Engineer: Here is the target, an AraC/XylS-type helix-turn-helix domain protein from Xanthomonas phaseoli: MPSSETVPLTVVQSVNRALDYIEVNLAGQLSLSLIAGAACVSPFHFQRMFRAVMGETPHAFVLRRRLENALGDISQRSRSPLTDIALSRGFS

And the starting 70-residue minibinder: SEAEERLQRVATEAARLFDAPDSEAARAEALALLRENRGYLTDNSPEVRAVRYALGRLADRFGISPEEIR

Co-folded model of the target and the binder:
Amino acid sequence: MPSSETVPLTVVQSVNRALDYIEVNLAGQLSLSLIAGAACVSPFHFQRMFRAVMGETPHAFVLRRRLENALGDISQRSRSPLTDIALSRGFS
Amino acid sequence: SEAEERLQRVATEAARLFDAPDSEAARAEALALLRENRGYLTDNSPEVRAVRYALGRLADRFGISPEEIR
């Protein structure tokens, strides 16, 4: 259940793969099994790993991201600080 | 590698501090971690993404502004 207080490097790497997959597929089909498959782990272990690093379940994260997207680009940029501001159009 | 070991340490510290009870000590530790690793906050490399997100939510959790991190 709770692992040690240390987050293993392999867990960080698996969560990185999951986040990449979520970003690419945010507007499309995202199931727990698809995301866990991208991280190369079982759905059960994936939920534990994701929560350990991200502080929330994959489901909650995806729902929150999708709600933010539905509210528009400005909401997304206000939550993604410096890098998204530099990429916004009309800035020279 | 040394870079990977640092990512592991930062992920571990960020997770611990995110779950810590509210206190001035916990906020100070979070600020120190953010300052020491502020390069990750603007690093868009795929291998850093999880740690960058963890650090960003840690800052949000304690109300730490970008100006304080600098």

Where do they meet?

Analyst: Binder helix 1 lies along the target's loop from Thr6 to Leu9. Helix 3 meets target Val15, Asn16, Leu19, Asp20, Met54 and Phe61, all in helices. Every structure and binding effect here is computed, not measured.

Engineer: Binder Thr12 rests against target Thr6 and Val7 and hydrogen-bonds to Val7's backbone. Is T12Q likely to make the binder stickier?

Analyst: No, likely far less sticky. No reliable binding arrangement emerges. Glutamine may be too long to make threonine's close-range bond.

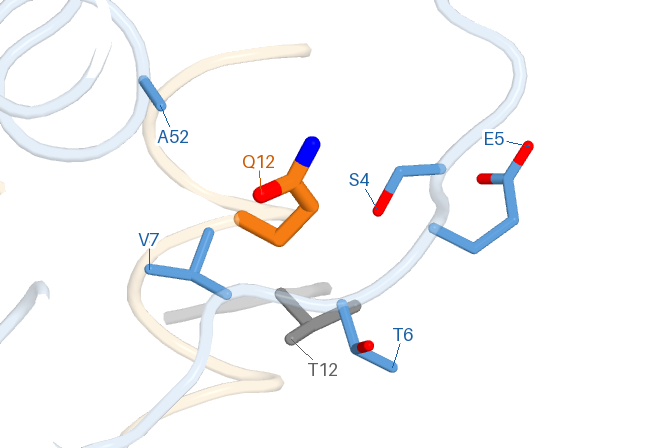
T12Q near target Thr6 and Val7, with the old side chain gray, the new one orange and target residues blue. Dashes in these pictures mark polar contacts in a single prediction; a bond that most other predictions lack is treated as absent in the text.

Engineer: Binder Asn44, in a loop, has no lasting contact, while Glu47 bonds through its backbone to target Asn16. Would N44G with E47K disrupt binding?

Analyst: Yes, predicted binding is disrupted, and the mutant's placement is uncertain. A backbone bond needs no particular side chain, so the cause could be the reversed charge or a floppier loop.

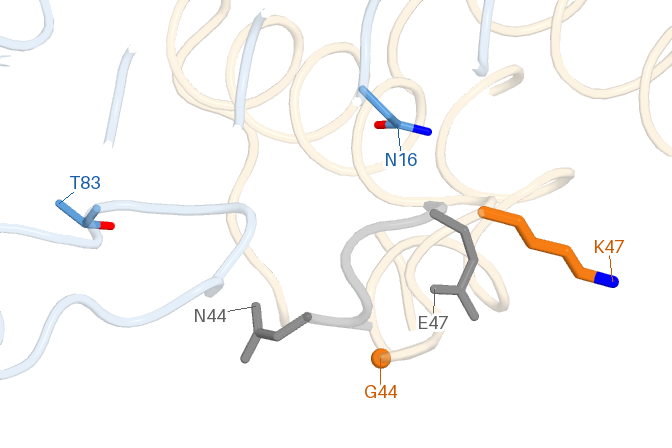
E47K and N44G, with target Asn16 and Thr83.

Engineer: Next come Q8I and Y53W. Binder Gln8 bonds to target Val7's backbone and touches Pro8 and Leu9; Tyr53 lies against target Met54 and Phe61. Has binding improved over the working design?

Analyst: No, predicted binding has declined sharply, with no dependable fit. Isoleucine's side chain cannot hydrogen-bond, and tryptophan may crowd its patch. Either could be responsible.

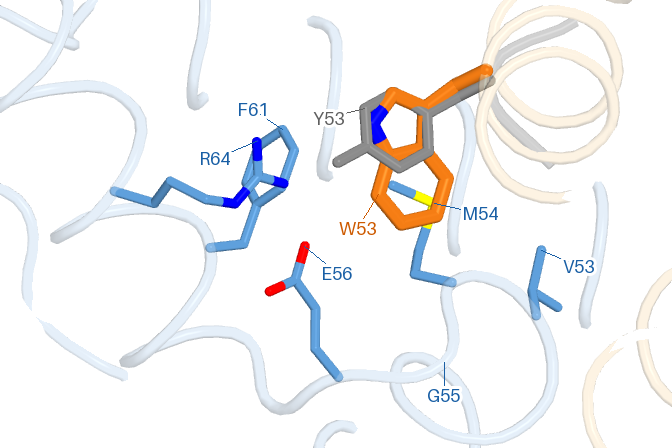
Y53W laid onto the earlier design's pose, near target Met54, Phe61 and Arg64.

Engineer: Q8N shortens that same glutamine. R49S replaces binder Arg49, which leans on target Leu19 and forms a salt bridge with Asp20. True or false: this mutant binds less well than the working design.

Analyst: True, it is predicted to bind less well, and its position is unresolved. Asparagine may fall short of the loop, and serine cannot form a salt bridge.

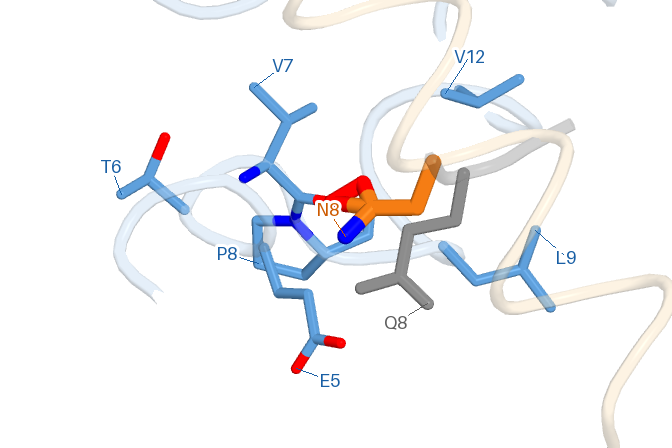
Q8N beside target Val7, Pro8 and Leu9.

Engineer: Binder Val48, in helix 3, only grazes target Asn16. What verdict would you give V48T?

Analyst: Unfavorable; computed binding goes down, leaving no trustworthy pose. So faint a contact doesn't explain the loss.

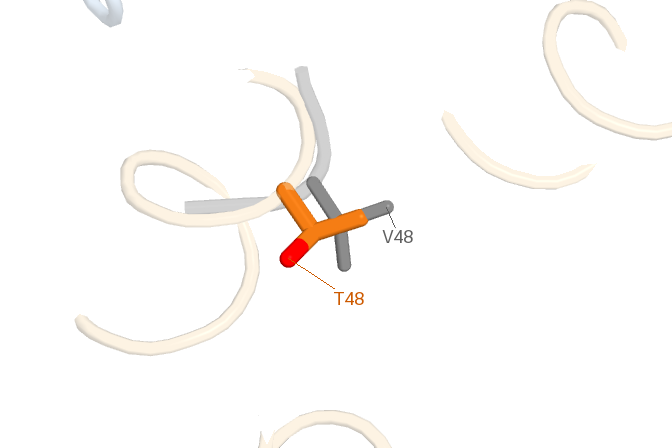
V48T, with no target residue near enough to draw.

Engineer: Before I order V48T with R49Q, which also replaces the arginine at target Leu19 and Asp20, does the pair hurt binding?

Analyst: Yes, modelled binding suffers, and the docking is unclear. Glutamine lacks the charge to pair with Asp20, but V48T alone also loses, so I can't single out R49Q.

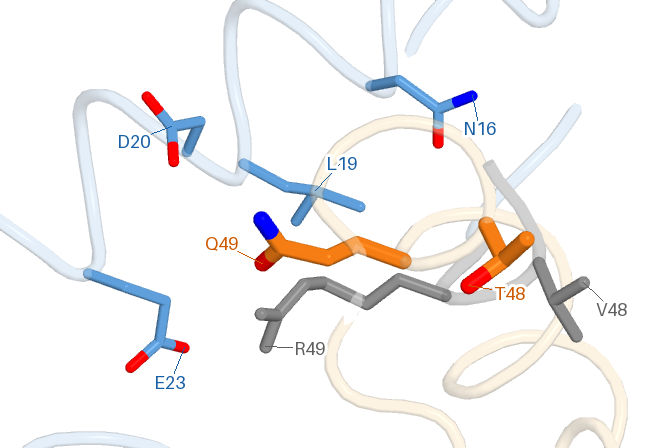
R49Q and V48T, with target Asn16, Leu19, Asp20 and Glu23.

Engineer: Now Q8I, at the glutamine bonded to target Val7, comes with A54M, where binder Ala54 brushes target Val53. Likely stickier?

Analyst: No, likely much less sticky, with no convincing complex. Both Q8I mutants do badly, consistent with a need for glutamine's hydrogen bond, though methionine may also be too bulky.

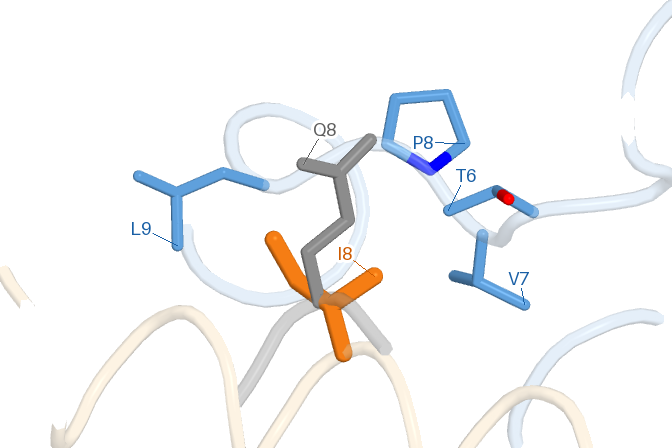
Q8I beside target Thr6, Val7, Pro8 and Leu9.

Engineer: Binder Asp22 sits in a loop without stable target contact, and Val48 skims target Asn16. Would D22P with V48T disrupt binding?

Analyst: No, the pair enhances predicted binding and becomes the working design. Neither residue gains contacts, but the binder shifts. Its Phe18 now meets target Met54 and its Tyr53 hydrogen-bonds to target Glu23, while Thr12 stops packing against Val7. Since V48T alone loses, D22P appears to make the difference, perhaps by stiffening the loop. It is untested without V48T.

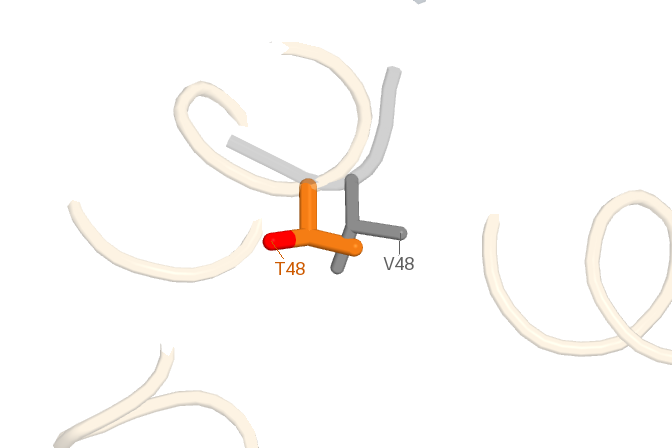
V48T, with no target residue within drawing range.

Engineer: Binder Ala15, in helix 1, lightly touches target Val7 and Ala52. Against the new working design, has A15Q improved binding?

Analyst: No, predicted binding has declined steeply, and no clear pose remains. There may be too little room for glutamine between helix and target.

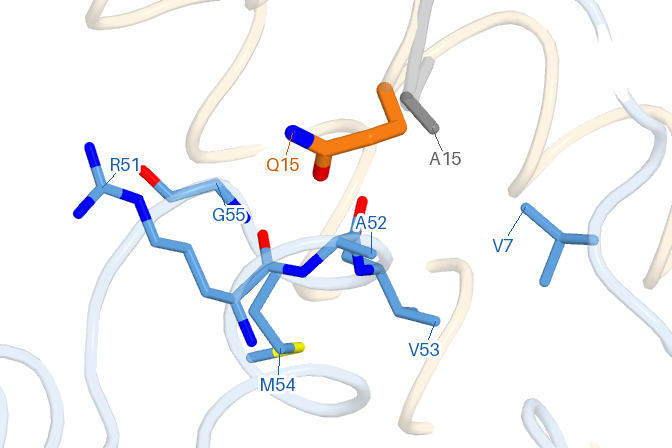
A15Q laid onto the earlier design's pose, near target Val7, Ala52 and Val53.

Engineer: Binder Arg49 still contacts target Leu19 and pairs with Asp20. True or false: with R49Y, the binder no longer binds as well.

Analyst: True, it is expected to bind far less well, with no settled placement. This lone change suggests that a ring cannot substitute for arginine's flexible stem and positive tip, which suit a leucine beside an aspartate.

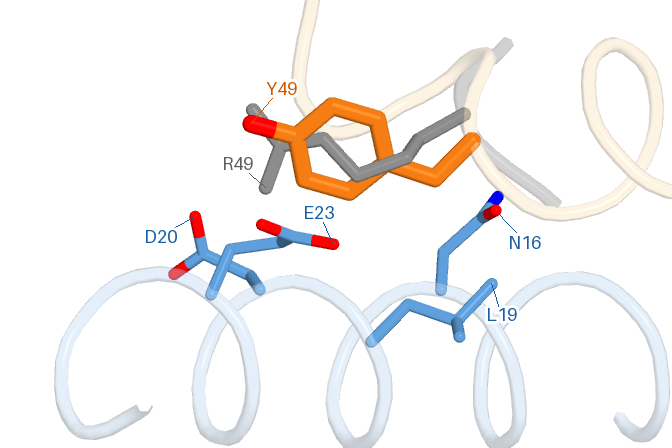
R49Y near target Leu19, Asp20 and Glu23.

Engineer: What is your verdict on A15G with E47K? The alanine just reaches target Val7 and Ala52, and the glutamate's backbone bonds to target Asn16.

Analyst: Strongly unfavorable; computed binding goes down, and the fit is indeterminate. Glycine may loosen helix 1, but E47K appears in an earlier losing pair, so blame is unclear.

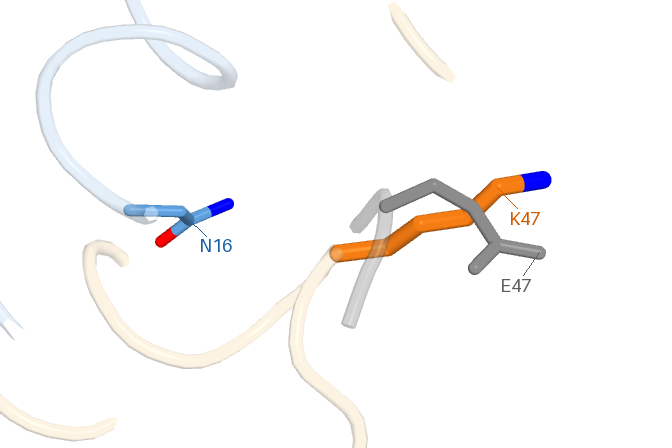
E47K beside target Asn16.

Engineer: E47Q alters that same Asn16-bonded residue, and A54L enlarges the alanine now brushing target Val53 and Met54. Before I order the pair, does it hurt binding?

Analyst: Yes, predicted binding suffers badly, without a credible arrangement. Leucine, like methionine earlier, may overfill a tight space, though losing Glu47's charge could also matter.

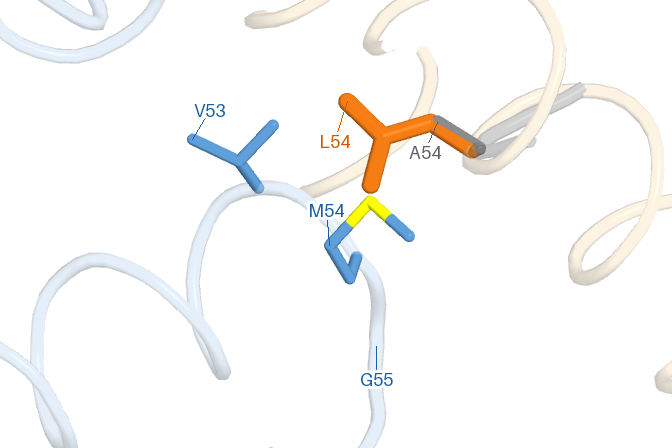
A54L laid onto the earlier design's pose, near target Val53, Met54 and Gly55.

Engineer: Binder Ala50 nestles against target Val15 and bonds through its backbone to Asn16. Is A50S likely to make the binder stickier?

Analyst: Yes, likely stickier, and it joins the working design. Serine keeps both contacts and adds another hydrogen bond to Asn16. Its hydroxyl probably gives that amide a partner while adding little bulk.

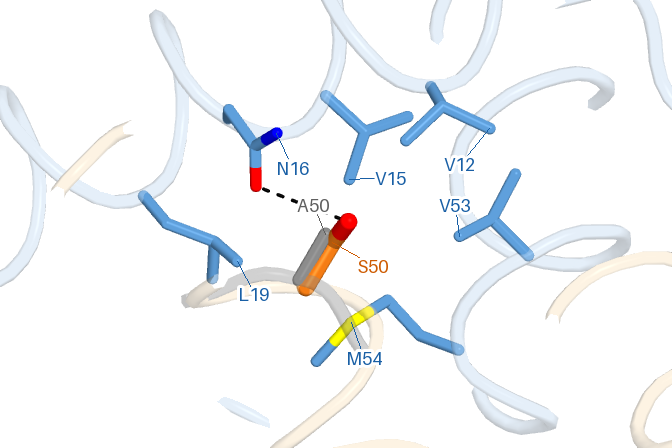
A50S among target Val12, Val15, Asn16 and Leu19.

Engineer: Binder Gln8 now touches target Thr6 and still bonds to Val7's backbone; Glu47 keeps its backbone bond to target Asn16. Would Q8K with E47P disrupt binding?

Analyst: Yes, modelled binding is severely disrupted, and the pose is in doubt. Lysine cannot reproduce glutamine's amide, and proline could distort the backbone near Asn16. Their effects can't be separated.

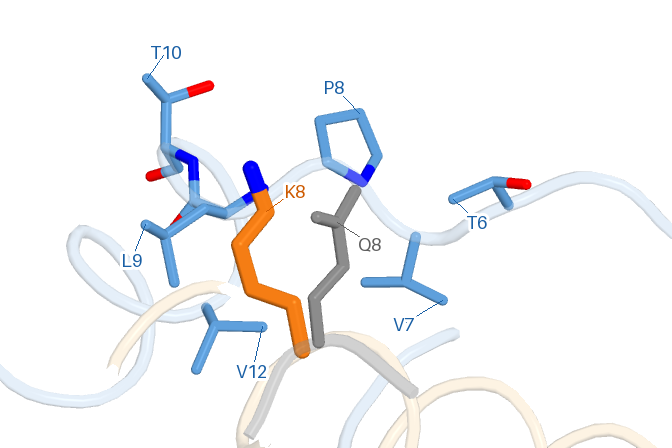
Q8K laid onto the earlier design's pose, near target Thr6, Val7, Pro8 and Leu9.

Engineer: Binder Glu4, early in helix 1, rests on target Leu9. Compared with the working design, has E4D improved binding?

Analyst: No, predicted binding is on a par, so Glu4 stays. Aspartate still touches Leu9, suggesting that this contact tolerates a shorter side chain.

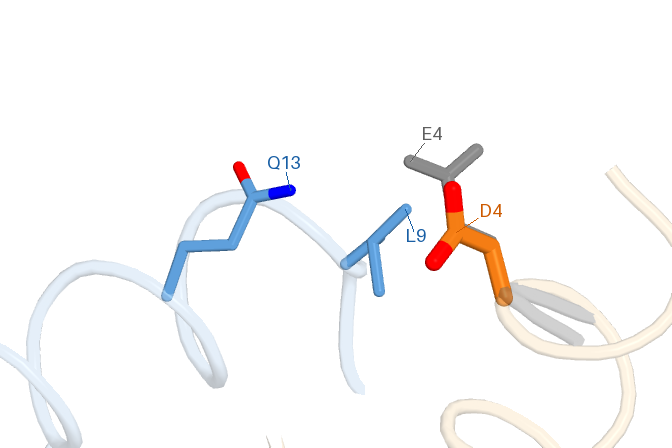
E4D near target Leu9 and Gln13.

Engineer: In helix 3, binder Pro46 hardly touches target Asn16 and Asp20, and Gly56 has no persistent contact. True or false: with P46H and G56K, binding falls below the working design's.

Analyst: False; it is predicted to bind better, and both changes carry forward. His46 lies against target Asn16 and Arg17, bonds through its backbone to Asn16, and hydrogen-bonds to Asp20. Its polar ring seems suited to that polar patch. Lys56 makes no steady contact but may stabilize the helix better than glycine, so neither gets sole credit.

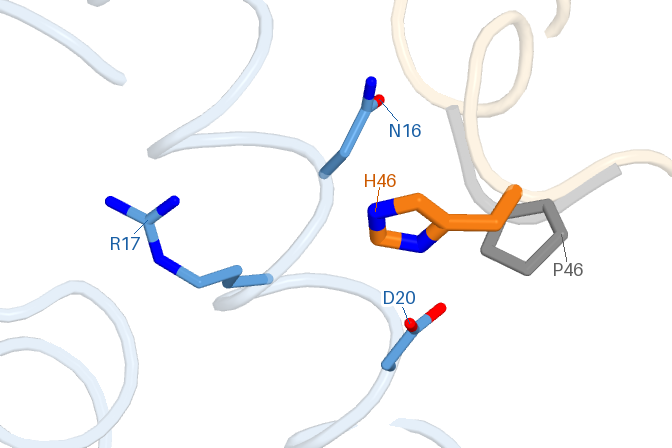
P46H beside target Asn16, Arg17 and Asp20.

Engineer: Binder Ala11 sits against target Val7, and Phe18 against target Met54 and Gly55. Your verdict on A11I with F18S?

Analyst: Very unfavorable; computed binding drops heavily. Ile11 reaches target Val7, Val12 and Val53, and binder Gln8 regains Leu9. However, Ser18 loses steady contact, and binder Ser50 leaves target Val15. Losing the aromatic ring may outweigh the new packing, or isoleucine may wedge the surfaces apart.

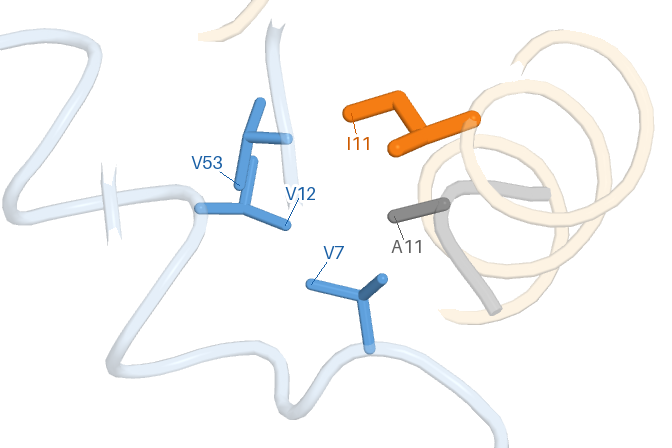
A11I near target Val7, Val12 and Val53.

Engineer: Which design is best overall?

Analyst: The one carrying D22P, P46H, V48T, A50S and G56K. It is predicted to bind far better than the start, with a confidently modelled interface: SEAEERLQRVATEAARLFDAPPSEAARAEALALLRENRGYLTDNSHETRSVRYALKRLADRFGISPEEIR

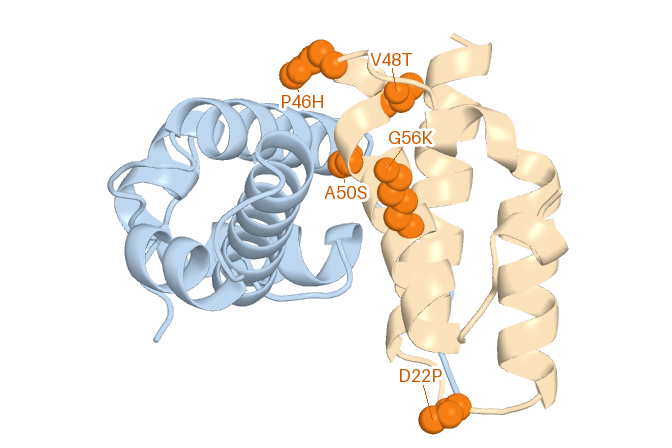
The final complex, with the target pale blue, the binder pale orange and side chains differing from the start as orange spheres.

Engineer: So what does this target want from a binder?

Analyst: On helix 1, the predictions favor Gln8 and Thr12, polar side chains that reach the backbone of target Val7, along with a small Ala15 and an aromatic Phe18 against target Met54. Position 4 accepts either acidic residue.

On helix 3, they favor hydrogen bonds around target Asn16, from His46, the backbone of Glu47 and a compact Ser50. Arg49 supplies a positive partner for target Asp20. Tyr53 packs against target Leu19, Met54, Phe61 and Arg65 while bonding to Glu23. Away from the interface, Pro22 with Thr48 is favored, and Lys56 accompanies His46.

The predictions argue against glutamine at 12 or 15, tyrosine at 49, and V48T alone. Replacing Gln8, Phe18, Glu47 or Tyr53, or enlarging Ala54, also looks risky, although that evidence comes only from paired changes.